# Reading a minibinder's interface with a GatB/YqeY domain-containing protein

A lone phenylalanine stands out at this site on our target, a GatB/YqeY domain-containing protein: it is the only aromatic residue in a helical patch rich in charged and polar side chains.

Target: MSLKEQLASDLKEAMKEKNQLRKNVITMIRSDIKQVEVDSRVELTDEDVIGIISKQVKQRRDALDEFSKGEREDLVKQAKEEIRWLMTYLPEQLSEEEVSRIVIETKKDVGASSMKDMGMMMAAVLPKLKGRADGKLVSELVKKHLQS

Starting minibinder, 74 residues: MDLYKLSDPELRYVKNSVKAPFGNFEDDVIYAIEEAGEDTGDEEETERLKAAVHRIFAGPLAEVDEIFEEFRKR

This is the structural model for those sequences.
């Protein structure tokens, strides 16, 4: 069953359970998928959908950070719950140690040695980690290993 | 909540929170039309009605985008 099919099935389930927050999360994912498919005139694959969901997770984390500064604990709680629902569609997340290991292996494989190679490293590493690691964490670790 | 003071991430979050209920209502109506179409068997009419619903909801959703862009620009 594709992620698009799973999202449609989960929406029907959330409607029956009257789970409004879950419905909102699924609806926003499906809306972004539809927009991209219309604009590109191509059906999205599961890999494409994972990218959309990962972007939505990042957007909510950015908002959560800001809400925390403003003492809006109701919005912090809501955003955390939305992230929890979004994460159920993503593959198992890698730890910092696991990401570092992949970064080190990739550095060896492509022969990267300095910050001049940052672009080459990110291009080689990101596809291996799509949906399983935060892009900010990845860029920090790549930089760290290129500087050492 | 003062919308003029929200950062870009906060504005995007609030905008999407406003839009999501419209999407949910649209989906509820689409589902009801599909169920009625199963009873009648008229696939052409079912698709026509669904397209009309999508057009009805497109306007308000676009207006929400425009309204929130005004807050972001300030």
């Amino acid at each position: 069953m594709s992620l698009k099919e799973q999202l449609a099935s989960d929406l029907k389930e959330a409607m029956k359970e009257k789970n409004q927050l879950r419905k909102n999360v699924i609806t926003m994912i499906r809306s972004d998928i539809k927009q991209v498919e219309v604009d590109s005139r191509v059906e999205l694959t599961d890999e494409d959908v994972i990218g959309i969901i990962s972007k939505q997770v990042k957007q909510r984390r950015d908002a959560l950070d800001e809400f925390s500064k403003g003492e809006r604990e109701d919005l912090v709680k809501q955003a955390k719950e939305e992230i929890r629902w979004l994460m159920t569609y993503l593959p198992e997340q890698l730890s910092e140690e696991e990401v570092s290991r992949i970064v080190i292996e990739t550095k060896k494989d492509v022969g990267a040695s300095s910050m001049k190679d940052m672009g080459m490293m990110m291009a080689a590493v990101l596809p291996k980690l799509k949906g399983r690691a935060d892009g900010k964490l990845v860029s920090e670790l790549v930089k760290k290993h290129l500087q050492s | 909540m003062d919308l003029y003071k929200l950062s870009d991430p906060e504005l995007r979050y609030v905008k999407n929170s406003v839009k999501a209920p419209f999407g949910n209502f649209e989906d509820d109506v689409i589902y009801a039309i599909e169920e009625a179409g199963e009873d009648t068997g008229d696939e052409e009419e079912t698709e026509r009605l669904k397209a009309a619903v999508h057009r009805i909801f497109a306007g308000p959703l676009a207006e929400v985008d425009e309204i929130f862009e005004e807050f972001r620009k300030r």

Every effect described here comes from a computed assessment of a predicted structure, with nothing measured.

The binder's first helix lies across the site, with its Y13 among target R60, A63, F67, A79 and E82, and its D27 forming a salt bridge with target R30. Each round makes replacements in the current lead, initially the starting design, and is judged against it.

## Along the first helix

Problem 1. Binder N24 touches target K23 and hydrogen-bonds to the target's own N24 and T27; binder E45, in the second helix, has no lasting contact. Is the N24S+E45D variant worth pursuing for binding?

Solution. No, it is predicted to bind far worse. The variant cannot be placed reliably on the target, so no contacts explain the loss, and this round cannot separate the replacements.

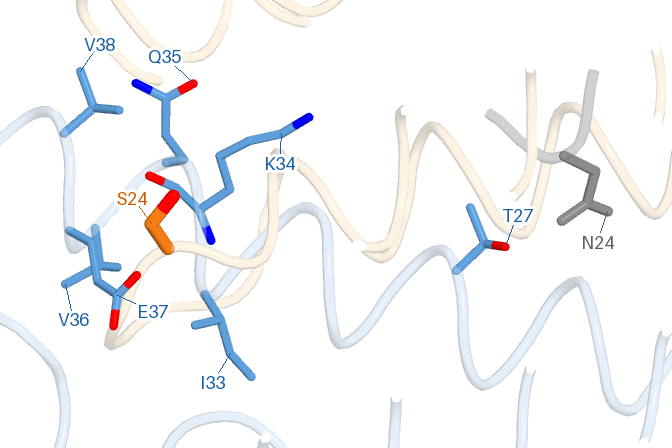
N24S, laid onto the earlier design's pose, with the old side chain gray, the new one orange and target residues, including T27 and K34, blue. Throughout, dashed lines are the polar contacts of just the one model drawn; the text counts only contacts that most of the models share.

Problem 2. Binder E10 rests against target F67 and the like-charged E66, while binder G23 grazes target T27. Quick sanity check on E10V+G23Y: gain, loss, or wash?

Solution. A predicted wash. Valine keeps both neighbours without the repulsion, and tyrosine reaches target T27, M28 and S31. These attractive-looking contacts do not explain the flat result.

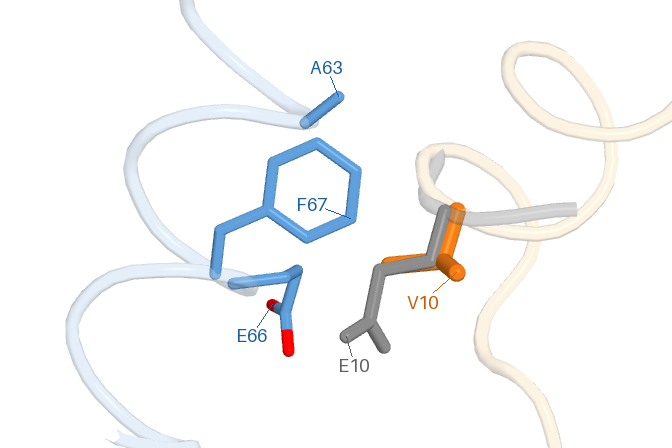
E10V beside target A63, E66 and F67.

Problem 3. Binder R12 leans on target Q59. Suppose we consider R12W: worth it?

Solution. Probably, yes. A gain in binding is predicted, and this becomes the current lead. Tryptophan covers target Q59 and R60, and binder K19 now meets target M28. The broad ring plausibly buries more surface while removing a positive charge near the target's arginine.

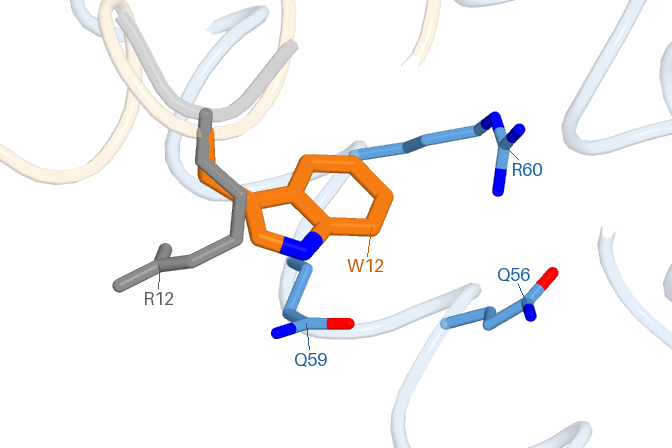
R12W with target Q56, Q59 and R60.

Problem 4. Return to binder N24, which contacts target K23, N24 and T27. Does binding survive N24S alone intact?

Solution. Yes, and it is predicted to improve, so the current lead takes on S24. Serine hydrogen-bonds to target Q20 instead. Binder Y13 picks up a hydrogen bond to the backbone of target A79, while binder E26 loses a salt bridge with target K34. A smaller side chain may let the helix settle better. The first round's loss now points to E45D or the combination.

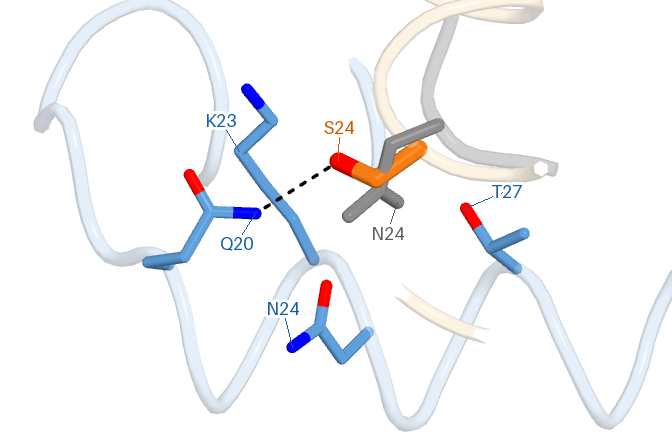
N24S among target Q20, K23, N24 and T27.

Problem 5. Binder F22 has no persistent target partner, and binder Y31 lies against target K12 and M15. Is F22I+Y31H worth pursuing?

Solution. Yes, modelled binding is better, and both replacements join the current lead. Histidine keeps the same partners, and isoleucine still has none. The contacts leave the gain unexplained, and neither replacement can claim it alone.

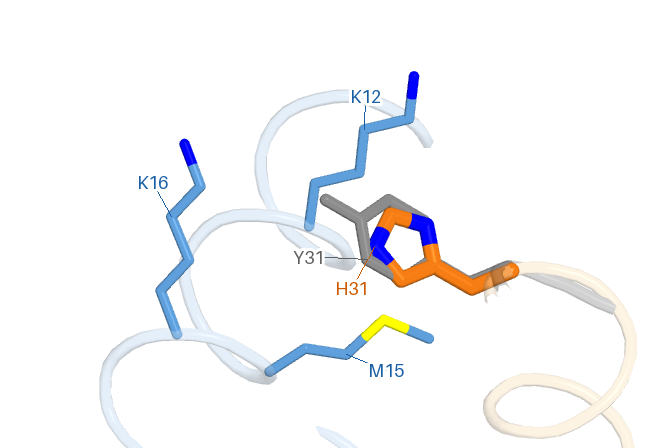
Y31H near target K12, M15 and K16.

## The rim, the N-terminus and the second helix

Problem 6. Binder H54, in the second helix, holds no steady contact with the target. A quick check on H54E: gain, loss, or wash?

Solution. A wash, as computed, so H54 stays. Glutamate forms a salt bridge with target K34, but the attraction may only repay the cost of taking water away from both charges.

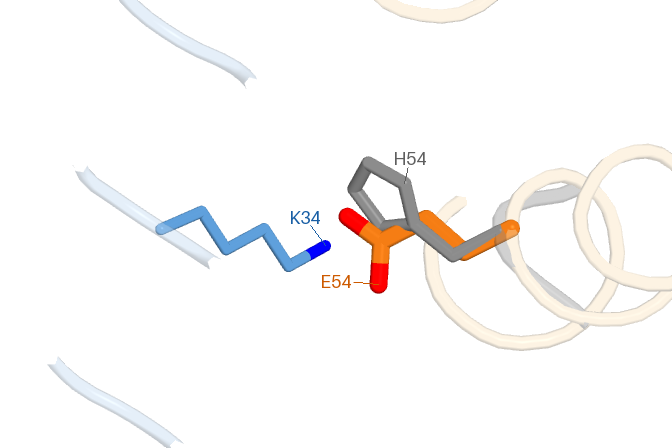
H54E with target K34.

Problem 7. Binder M1, in the N-terminal loop, brushes target R72 and L75, and binder S24 hydrogen-bonds to target Q20. What about M1D+S24H: worth it?

Solution. Probably not; binding is predicted to fall sharply. Aspartate finds no stable partner, while histidine touches target K23 and hydrogen-bonds to target Q20, N24 and T27. Binder P9 and E26 gain contacts, but binder Y13 loses its bond to target A79, binder D28 its salt bridge with target K23, and binder H31 its contact with target M15. The bulkier histidine may shift the helix, though M1D could share the blame.

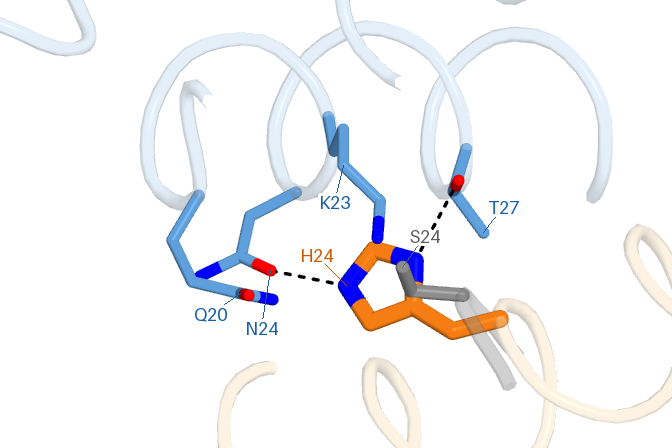
S24H among target Q20, K23, N24 and T27.

Problem 8. Binder S17, in the first helix, only just reaches target Q78. Does binding survive S17Q intact?

Solution. Yes, intact but no better in the prediction, so S17 remains. Glutamine hydrogen-bonds to target Q78 and E82, perhaps gaining only what it costs to immobilize a longer side chain.

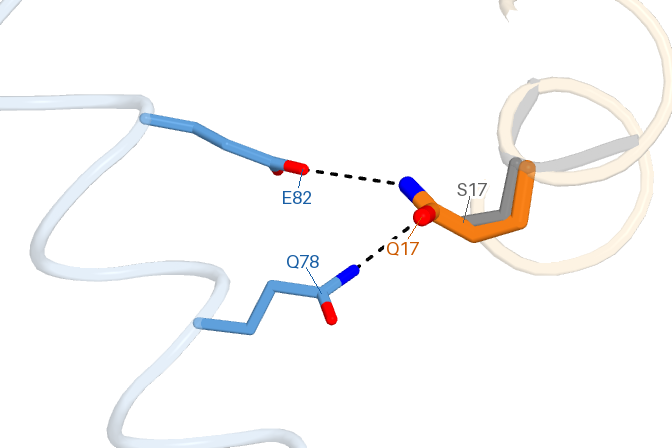
S17Q with target Q78 and E82.

Problem 9. Binder M1 skims target R72 and L75, and binder P9, early in the first helix, sits against target D62 and A63. Is M1R+P9V worth pursuing?

Solution. No, it is expected to bind far worse, and no dependable bound arrangement emerges. Proline's rigid ring may shape the start of the helix, or arginine may repel target R72; we cannot tell which.

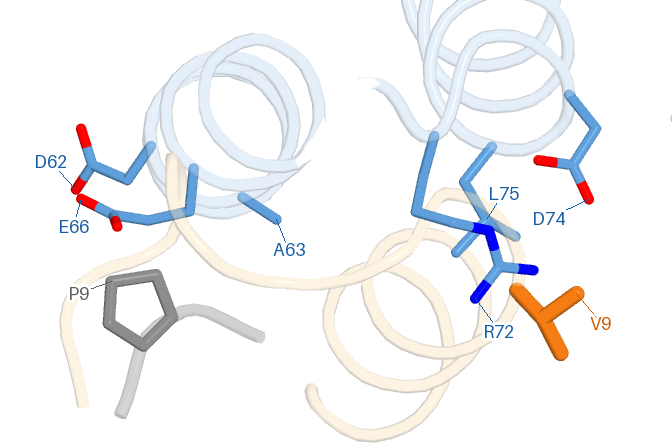
P9V, laid onto the earlier design's pose, near target D62, A63, E66 and R72.

Problem 10. Binder F71 lies late in the second helix, without a regular target contact. Quick sanity check on F71I: gain, loss, or wash?

Solution. The prediction is a wash, and F71 stays. Isoleucine makes no steady contact either, so this position probably contributes little to the interface.

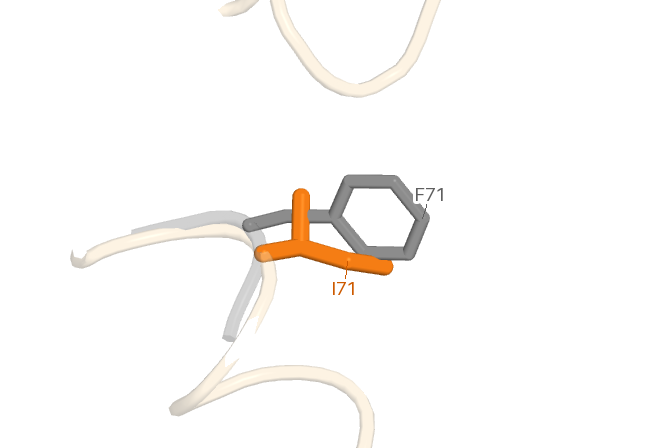
F71I, with no target residue close enough to draw.

Problem 11. Binder A52, also in the second helix, has no consistent target partner. Think about A52L: worth it?

Solution. Not for binding; no change is expected, and the current lead stands. Leucine likewise fails to engage the target, so its extra bulk presumably goes unused there.

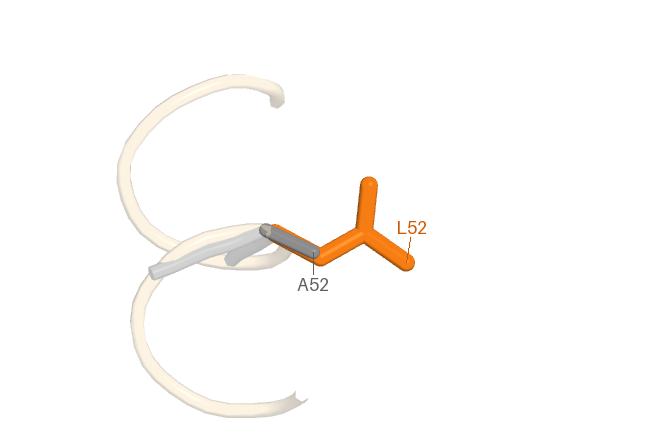
A52L, with no target residue near enough to show.

## The face toward target Q20 through R30

Problem 12. Binder K19 touches target M28. Binder D27 contacts target L11, hydrogen-bonds to target T27 and pairs with target R30. Does binding survive K19R+D27N intact?

Solution. No, it is predicted to weaken. Asparagine keeps target L11 and T27 but, being neutral, loses the salt bridge, and arginine lets go of target M28. Binder S24 also switches from target Q20 to target N24 and T27. Either replacement could account for the decline.

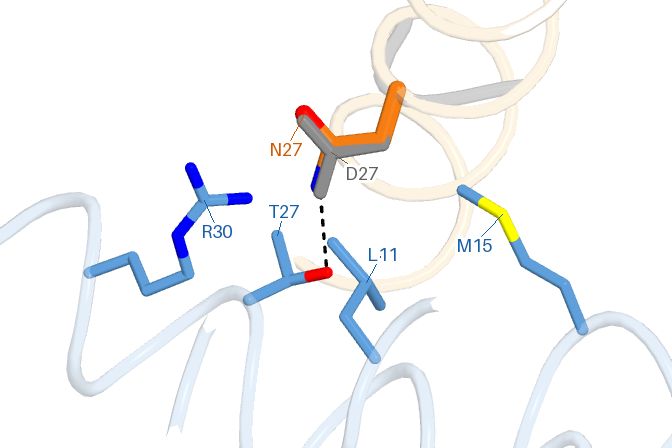
D27N with target L11, M15, T27 and R30.

Problem 13. Binder S24 hydrogen-bonds to target Q20 in the current lead. Is the reversal S24N worth pursuing?

Solution. No, computed binding is worse. Asparagine again touches target K23 and bonds to target N24 and T27, and binder H54 gains a hydrogen bond to target K34. Fit seems to matter more here than added hydrogen bonds.

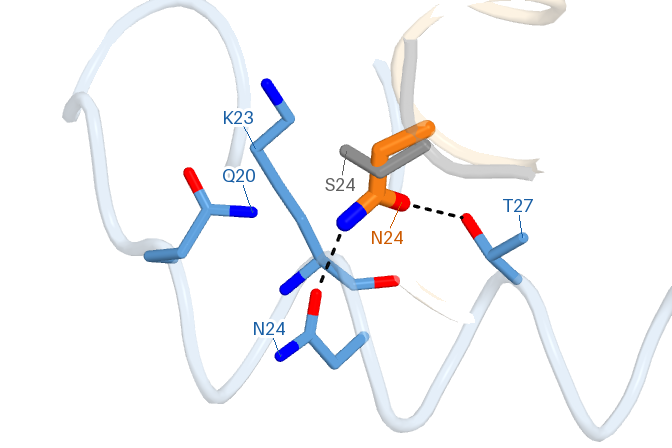
S24N among target Q20, K23, N24 and T27.

Problem 14. Take the same binder serine, bonded to target Q20. A quick check on S24A: gain, loss, or wash?

Solution. A modelled wash, so serine stays. Alanine gives up that bond and nestles against target K23. This suggests that serine's advantage over asparagine lies in its small size, with the hydroxyl dispensable.

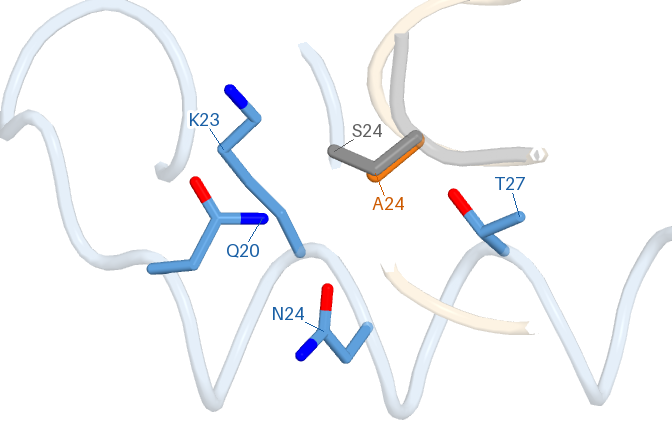
S24A among target Q20, K23, N24 and T27.

Problem 15. Binder N16 and K19, about a helical turn apart, both rest on target M28. Consider N16I+K19T: worth it?

Solution. Probably not; a steep fall in binding is predicted, with no trustworthy placement to inspect. Both new side chains branch close to the backbone and might fit poorly around the methionine, but that is conjecture.

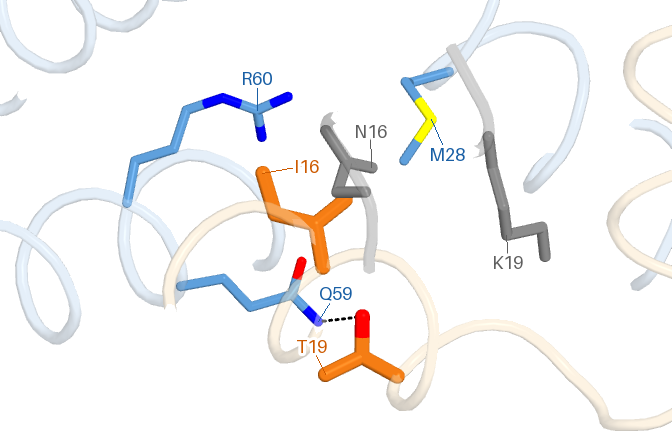
N16I+K19T with target M28, Q59 and R60.

Problem 16. Binder W12 covers target Q59 and R60, and binder S24 bonds to target Q20. Does binding survive W12R+S24N intact?

Solution. No, predicted binding weakens greatly. Arginine retains only target Q59, and asparagine returns to target K23, N24 and T27. The drop exceeds that for S24N alone, supporting a separate contribution from tryptophan.

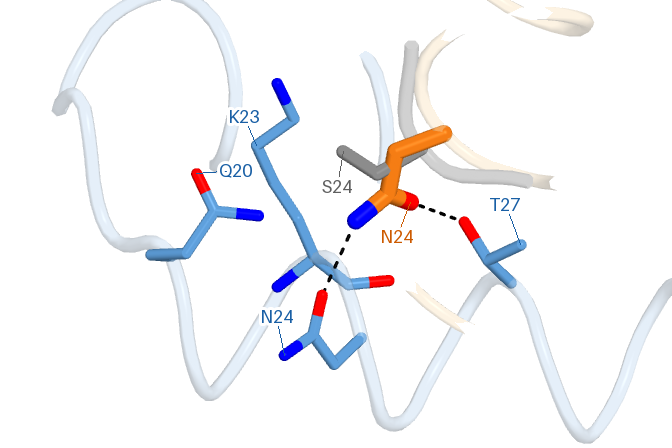
S24N beside target Q20, K23, N24 and T27.

## The whole interface

The best design of the series carries R12W+F22I+N24S+Y31H. It is predicted to bind far better than the start, with a confidently modelled interface.

Its sequence: MDLYKLSDPELWYVKNSVKAPIGSFEDDVIHAIEEAGEDTGDEEETERLKAAVHRIFAGPLAEVDEIFEEFRKR

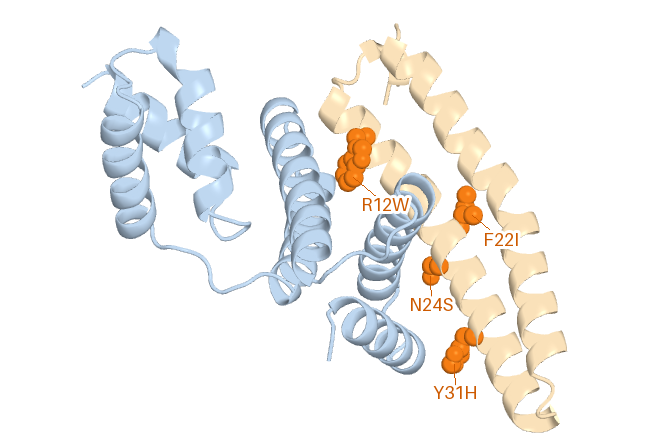
The final complex, target pale blue and binder pale orange, with side chains that differ from the start as orange spheres.

So what does this target want? The predictions favor a binder whose first helix carries the interface, with tryptophan at position 12 over target Q59 and R60, and a small residue, serine or alanine, at position 24. They favor binder I22 and H31 as a pair, with the histidine against target K12 and M15.

The modelled interface also relies on binder Y13, whose ring meets target F67 and whose hydroxyl can bond to nearby polar groups, and includes binder A20 against target M28 and binder D28 paired with target K23. None of these is varied here. Paired replacements suggest keeping the binder's proline at 9, its N16 and K19 against target M28, and a negative charge at 27 facing target R30.

The predictions disfavor asparagine at binder position 24, arginine at 12 and, less certainly, histidine at 24 and E45D. Extra polar contacts at the rim and hydrophobic swaps in the second helix bring no expected gain.